# Fitting a nanobody to a DUF86 protein

The starting design was a nanobody (VHH) with no reliably predicted position on its target, a DUF86 domain-containing protein from Bacillota.

Target sequence: MKEHERNARILSSIISYCEQIDTTVRHFGKEYKIFLNNPIYRNAVSLCILQIGEQVGHLSDNFKLLHKEIPWRDIKLMRNIVAHRYGTVDHSITWDVVENDIPALEAFCRNILKKES

Starting nanobody: QVQLVESGGGSVQAGGSLRLSCAASGYTSSIKGMGWFRQAPGKEREGVAALRTSTGRTYYADSVKGRFTVSLDNAKNTVYLQMNSLKPEDTALYYCAAVKWYIGDSLSEESVNYWGQGTQVTVSA

All structures and binding effects described here were predicted by computation, and none was measured. Numbering is sequential along each chain and follows no antibody scheme, and residues belong to the nanobody unless assigned to the target. Each mutant was made from the best design so far, called the reference, and compared with it.

## Mutant 1

Three mutations in the CDR3 loop, W to D at position 101, D to E at position 105 and S to G at position 111, lowered predicted affinity. Neither this mutant nor the starting design could be placed reliably, so contacts could not explain the difference. The starting design remained the reference.

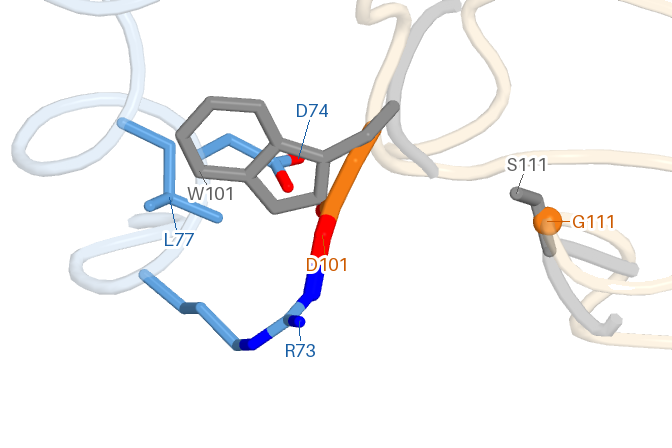
W to D at position 101 and S to G at position 111 near target R73, D74 and L77, with the old binder laid onto the new pose (old side chains gray, new ones orange, target residues blue). Only one of the repeated predictions is pictured each time, with dashes for its possible hydrogen bonds; a bond that most other predictions lack is treated as absent in the text.

## Mutant 2

With I to F at position 103, predicted affinity was higher. The nanobody now took up a defined position, with F103 of CDR3 lying against target P71, D74, I75, M78, D101 and L105. This largely helical patch offered plenty of nonpolar surface, which a broad aromatic ring probably filled better than the smaller, branched isoleucine. The mutant became the reference.

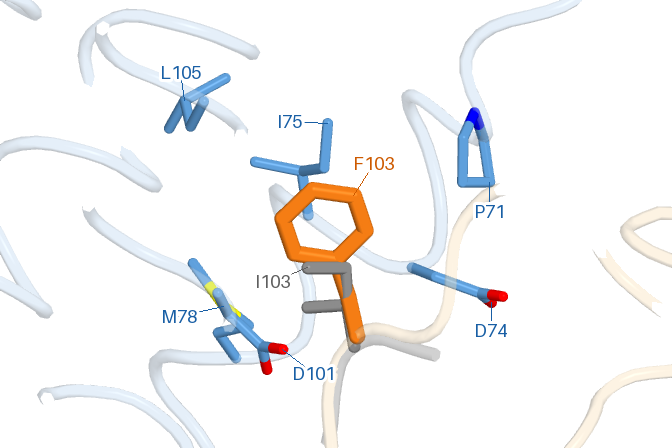
I to F at position 103, among target P71, D74, I75, M78, D101 and L105.

## Mutant 3

Combining R to N at position 57, W to M at position 101 and F to N at position 103 gave much lower predicted affinity. In the reference, R57 of CDR2 hydrogen-bonded to target S92, while W101 covered target I70, P71, A104 and F108. The mutant had no dependable placement. Removing the rings at 101 and 103 plausibly cost hydrophobic packing, although no single mutation could be blamed.

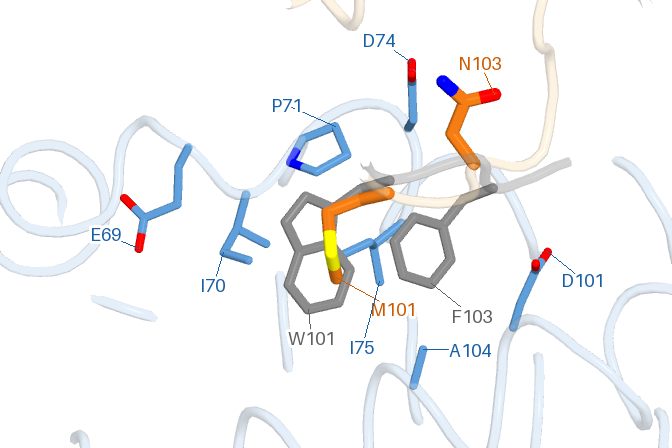
W to M at position 101 and F to N at position 103, laid onto the reference pose near target I70, P71, D74 and I75.

## Mutant 4

The single mutation R to M at position 52 lowered predicted affinity sharply. R52, in CDR2, had formed salt bridges with target D96 and D101. Methionine is also long and flexible but carries no charge, and the mutant lost its defined position. This acidic part of the target appeared to need a positive partner.

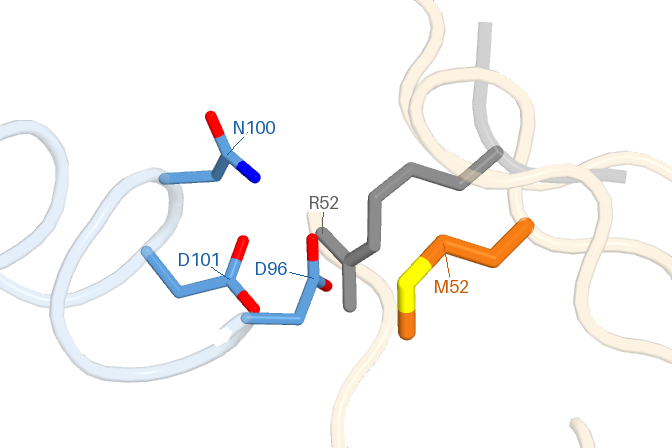
R to M at position 52, beside target D96, N100 and D101.

## Mutant 5

When R to Y at position 57 was paired with W to F at position 101, predicted affinity was far lower. The old side chains had met target S92 and I93 and the surface around target P71, respectively. The new ones could not be located with confidence, leaving it unclear whether the lost arginine, the smaller ring or both were responsible.

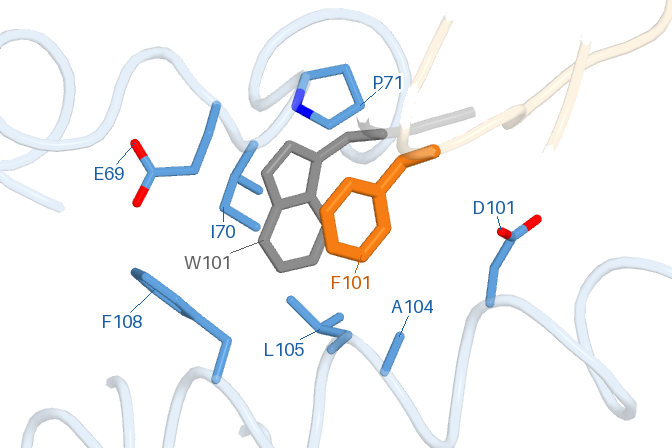
W to F at position 101, near target I70, P71, A104 and F108.

## Mutant 6

K to L at position 100 left predicted affinity essentially unchanged. Neither side chain made lasting contact with the target, which may explain why removing a charge from CDR3 mattered so little. Mutant 2 stayed the reference.

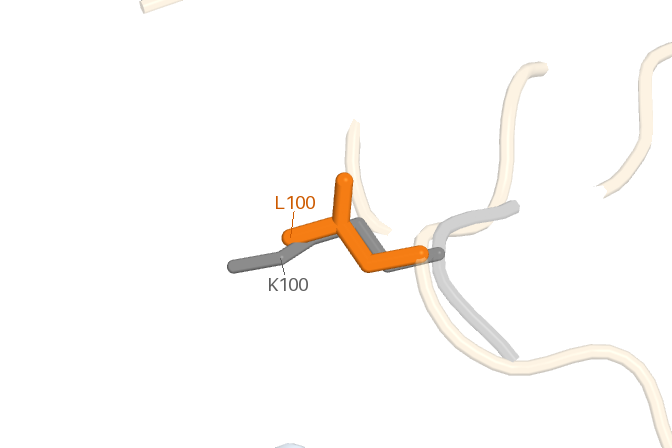
K to L at position 100, with no target residue near enough to draw.

## Mutant 7

This mutant carried Y to F at position 102, F to I at position 103 and E to A at position 109, and its predicted affinity was lower. Y102 had only grazed target D101, and E109 had no regular partner. Removal of the well-packed F103 ring was therefore the likeliest cause, though the mutant's placement was too uncertain to confirm it.

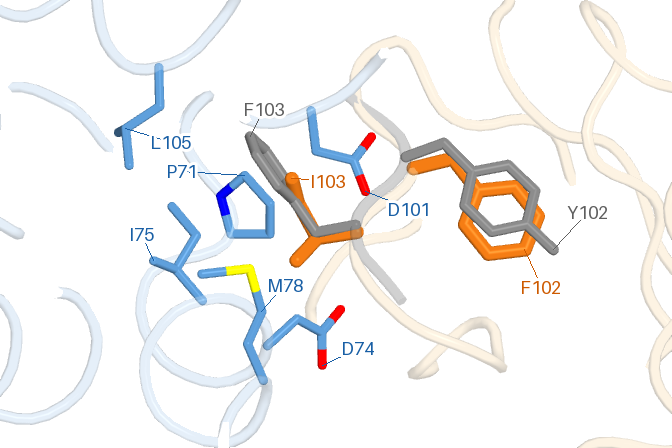
F to I at position 103 and Y to F at position 102, with target P71, I75, M78 and D101.

## Mutant 8

Together, V to A at position 99, F to I at position 103 and L to I at position 107 lowered predicted affinity. I103 still met target D74, I75 and M78 but no longer reached target P71, D101 or L105. Nearby, W101 exchanged target F108 for target L105, and the G104 backbone lost its hydrogen bond to target D101. Positions 99 and 107 made no persistent contact before or after, so poorer filling at 103 seemed the best explanation.

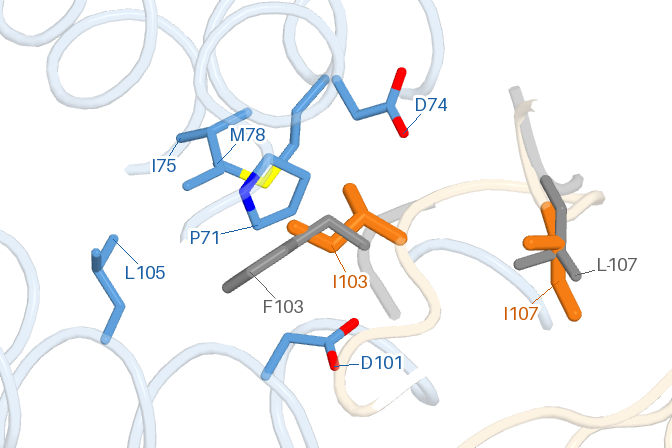
F to I at position 103 and L to I at position 107, with target D74, I75, M78 and L105.

## Mutant 9

After F to L at position 103 and D to V at position 105, predicted affinity was lower. D105 had rested against target I93, and the mutant gave no trustworthy arrangement for comparison. Since leucine is also nonpolar, the result hinted that size and shape mattered at 103, but the valine could have contributed.

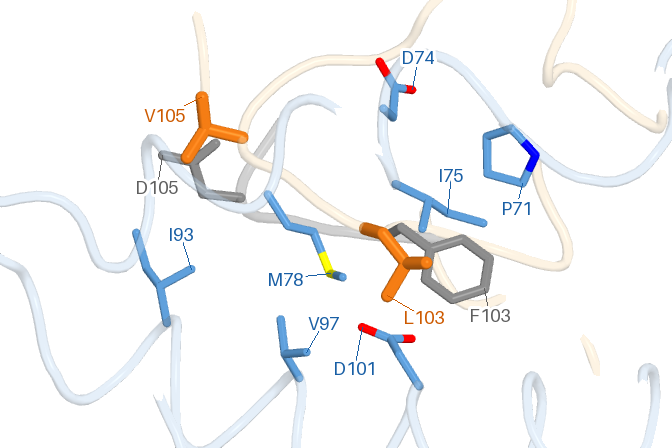
F to L at position 103 and D to V at position 105, near target I75, M78, I93 and V97.

## Mutant 10

S to F at position 111 caused a large drop in predicted affinity. The serine had hydrogen-bonded to target D74, and without it the nanobody had no settled position. A phenylalanine side chain cannot make that bond, and its bulk may also have crowded the interface.

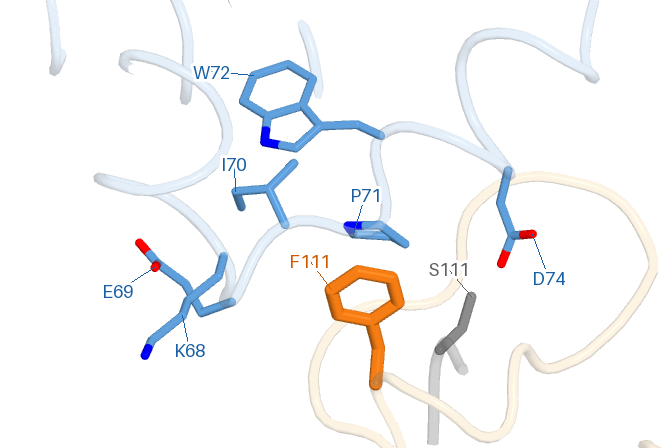
S to F at position 111, beside target E69, P71, W72 and D74.

## Mutant 11

The mutations W to F at position 101, Y to F at position 102 and L to M at position 107 raised predicted affinity. F101 kept contact with target P71 and F108 but left target I70 and A104, while F103 gained target A104 and F108. F102 brushed target D101, as tyrosine had, and M107 just reached target D74. Elsewhere, Y59 met target I93, and R52 lost its salt bridge to target D96.

The rings may have shared the nonpolar surface more effectively, although no mutation was isolated. Tolerance of F101 here also cast suspicion on the tyrosine at 57 in mutant 5. All three mutations entered the reference.

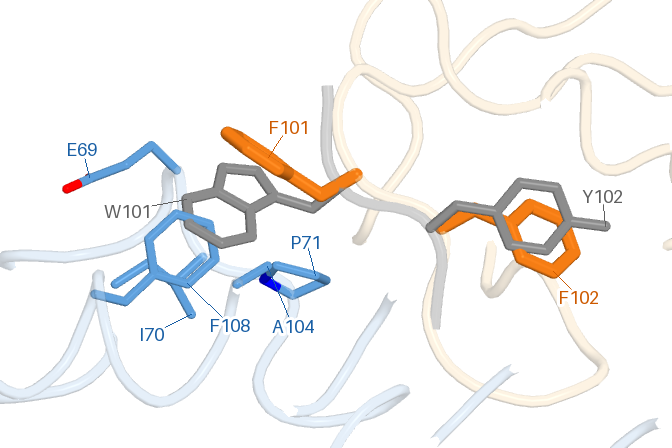
W to F at position 101 and Y to F at position 102, near target I70, P71, A104 and F108.

## Mutant 12

With V to R at position 99 and V to F at position 112, predicted affinity was much higher. Neither valine had engaged the target consistently, nor did F112, but R99 formed a salt bridge with target D74. Arginine's reach and charge offered the most direct explanation, though an indirect effect of F112 remained possible.

Contacts around CDR2 shifted too. R52 moved its salt bridge from target D101 to target D96, and S54 gained a hydrogen bond to target N100. R57 lost a salt bridge to target D96, and Y59 left target I93. This mutant became the reference.

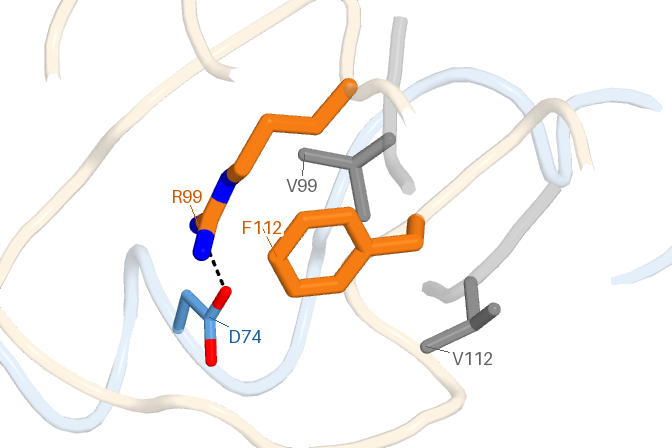
V to R at position 99 and V to F at position 112, with target D74.

## Mutant 13

T to A at position 58, K to L at position 100 and D to T at position 105 jointly gave higher predicted affinity. Position 58 still lacked a stable partner, L100 added a glancing contact with target D101 to that with target E69, and T105 lay against target I93 as aspartate had. S54 lost its bond to target N100.

These contacts did not clearly explain the gain, though uncharged threonine might suit a nonpolar neighbor on an acidic surface better than aspartate. All three mutations were carried forward.

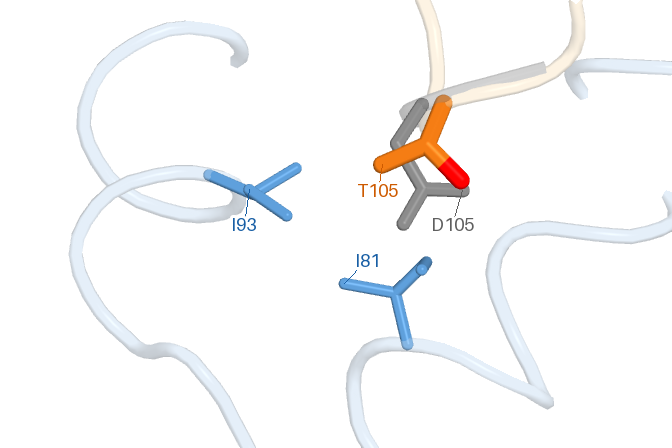
D to T at position 105, beside target I81 and I93.

## Mutant 14

F to K at position 103 made predicted affinity far lower. In the reference, the ring nestled among target D74, I75, M78, V97 and D101, whereas the mutant could not be positioned reliably. Despite the nearby aspartates, this pocket seemed to favor nonpolar bulk, probably because burying a charge is costly.

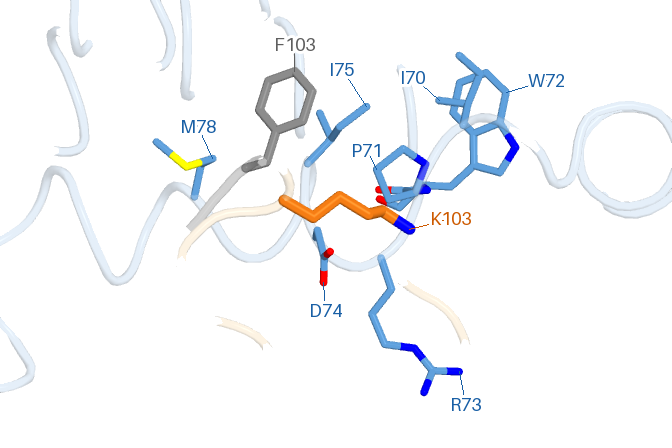
F to K at position 103, laid onto the reference pose near target P71, D74, I75 and M78.

## Mutant 15

The combination of L to V at position 100, F to L at position 102 and S to K at position 106 lowered predicted affinity greatly. V100 no longer brushed target D101, and L102 lacked the backbone hydrogen bond that F102 had made to that residue. Where S106 had skimmed target D74, K106 brought a positive charge close to target R73. Repulsion and a disturbed loop could both have contributed, as could the lost bond between S54 and target D96.

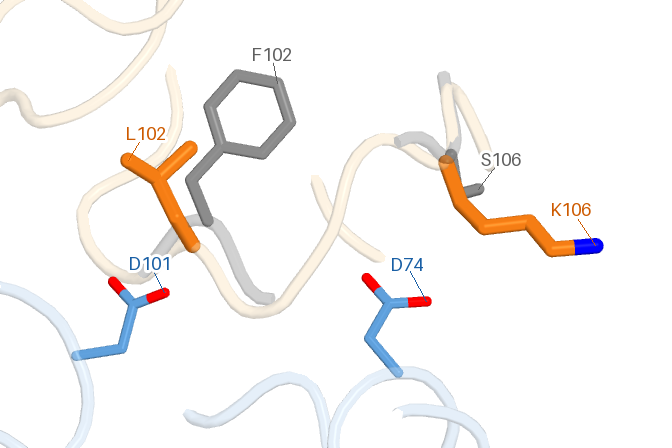
F to L at position 102 and S to K at position 106, with target D74 and D101.

## Mutant 16

For F to V at position 101, predicted affinity was much lower. F101 had spanned target I70 and P71 in a loop and target A104 and L105 in a helix. Valine met only target P71 and F108, and was probably too short to cover the same surface. New contacts elsewhere, including a salt bridge from R52 to target D101, apparently did not offset this and the hydrogen bonds lost by S54 and F102.

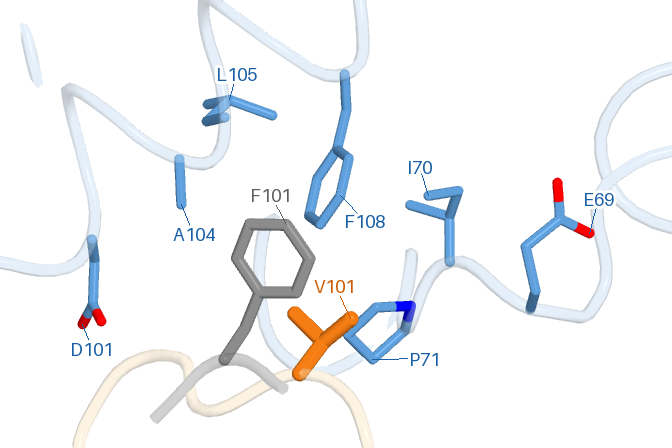
F to V at position 101, among target I70, P71, A104, L105 and F108.

## Mutant 17

Three mutations, F to D at position 103, G to T at position 104 and N to Q at position 113, sent predicted affinity far lower. G104 had lightly touched target M78, I81, I93 and V97, and N113 had hydrogen-bonded to the backbone of target E69. No clear binding arrangement remained. Aspartate in a nonpolar pocket bordered by acids was a likely liability, and threonine may have lacked room, but the effects could not be separated.

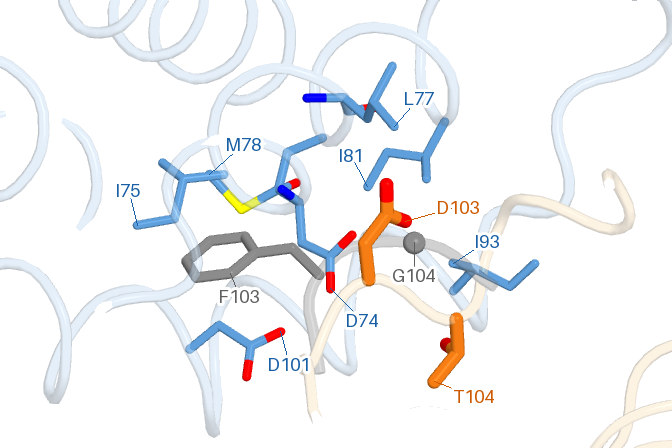
F to D at position 103 and G to T at position 104, near target D74, M78, I81, I93 and D101.

## Mutant 18

F to H at position 101 lowered predicted affinity steeply. Of phenylalanine's partners, histidine retained only target P71. The hydrogen bonds from F102 and N113 disappeared, as did the contact of K32 with target N100. A smaller, more polar ring seemed a poor match for this hydrophobic surface, and the reference was kept.

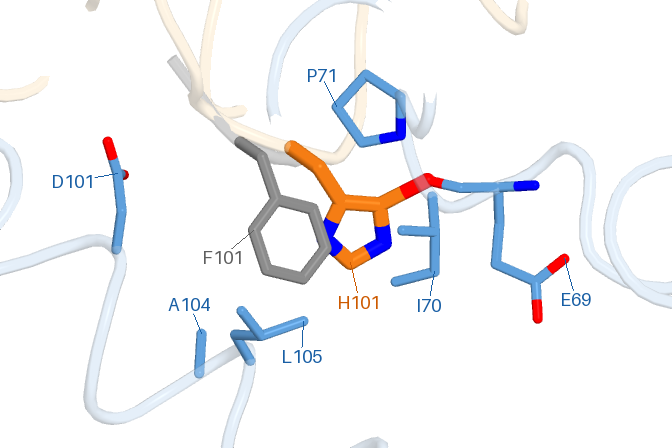
F to H at position 101, near target E69, I70, P71, A104 and L105.

## The final design

Mutant 13 was the best overall, with much higher predicted affinity than the starting design and a confidently modelled interface. It had acquired A58, R99, L100, F101, F102, F103, T105, M107 and F112.

Final sequence: QVQLVESGGGSVQAGGSLRLSCAASGYTSSIKGMGWFRQAPGKEREGVAALRTSTGRAYYADSVKGRFTVSLDNAKNTVYLQMNSLKPEDTALYYCAARLFFFGTSMSEESFNYWGQGTQVTVSA

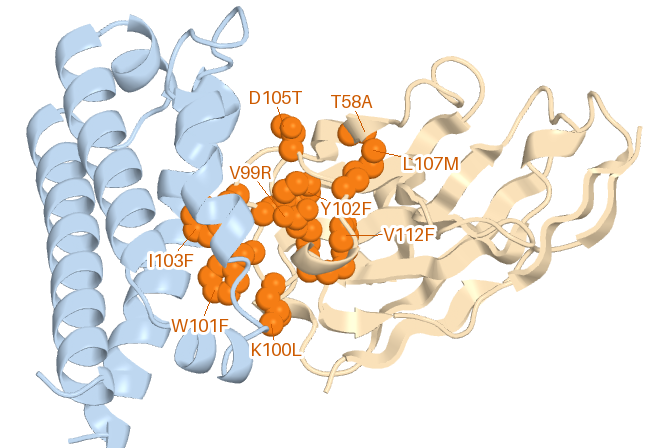
The final complex, with the target pale blue, the nanobody pale orange and side chains that differ from the start as orange spheres.

## What this target wants from a binder

The predictions favored an aromatic core in CDR3: F103 against target I75, M78 and V97, and F101 across target I70, P71, A104 and L105. Beside them, the F102 backbone bonded to target D101, and T105 rested on target I93.

Around that core, they favored complementary charges and small hydrogen-bonding side chains. R52, R57 and R99 paired with target D96, D90 and D74, respectively, and E110 with target R73. S54, S111 and N113 bonded to target D96, D74 and the E69 backbone. Of these polar positions, only 52 and 111 were tested alone.

The predictions argued against charged or smaller residues at 103, valine or histidine at 101, loss of the positive charge at 52 and a bulky nonpolar group at 111. More tentatively, they disfavored a positive charge at 106, next to target R73.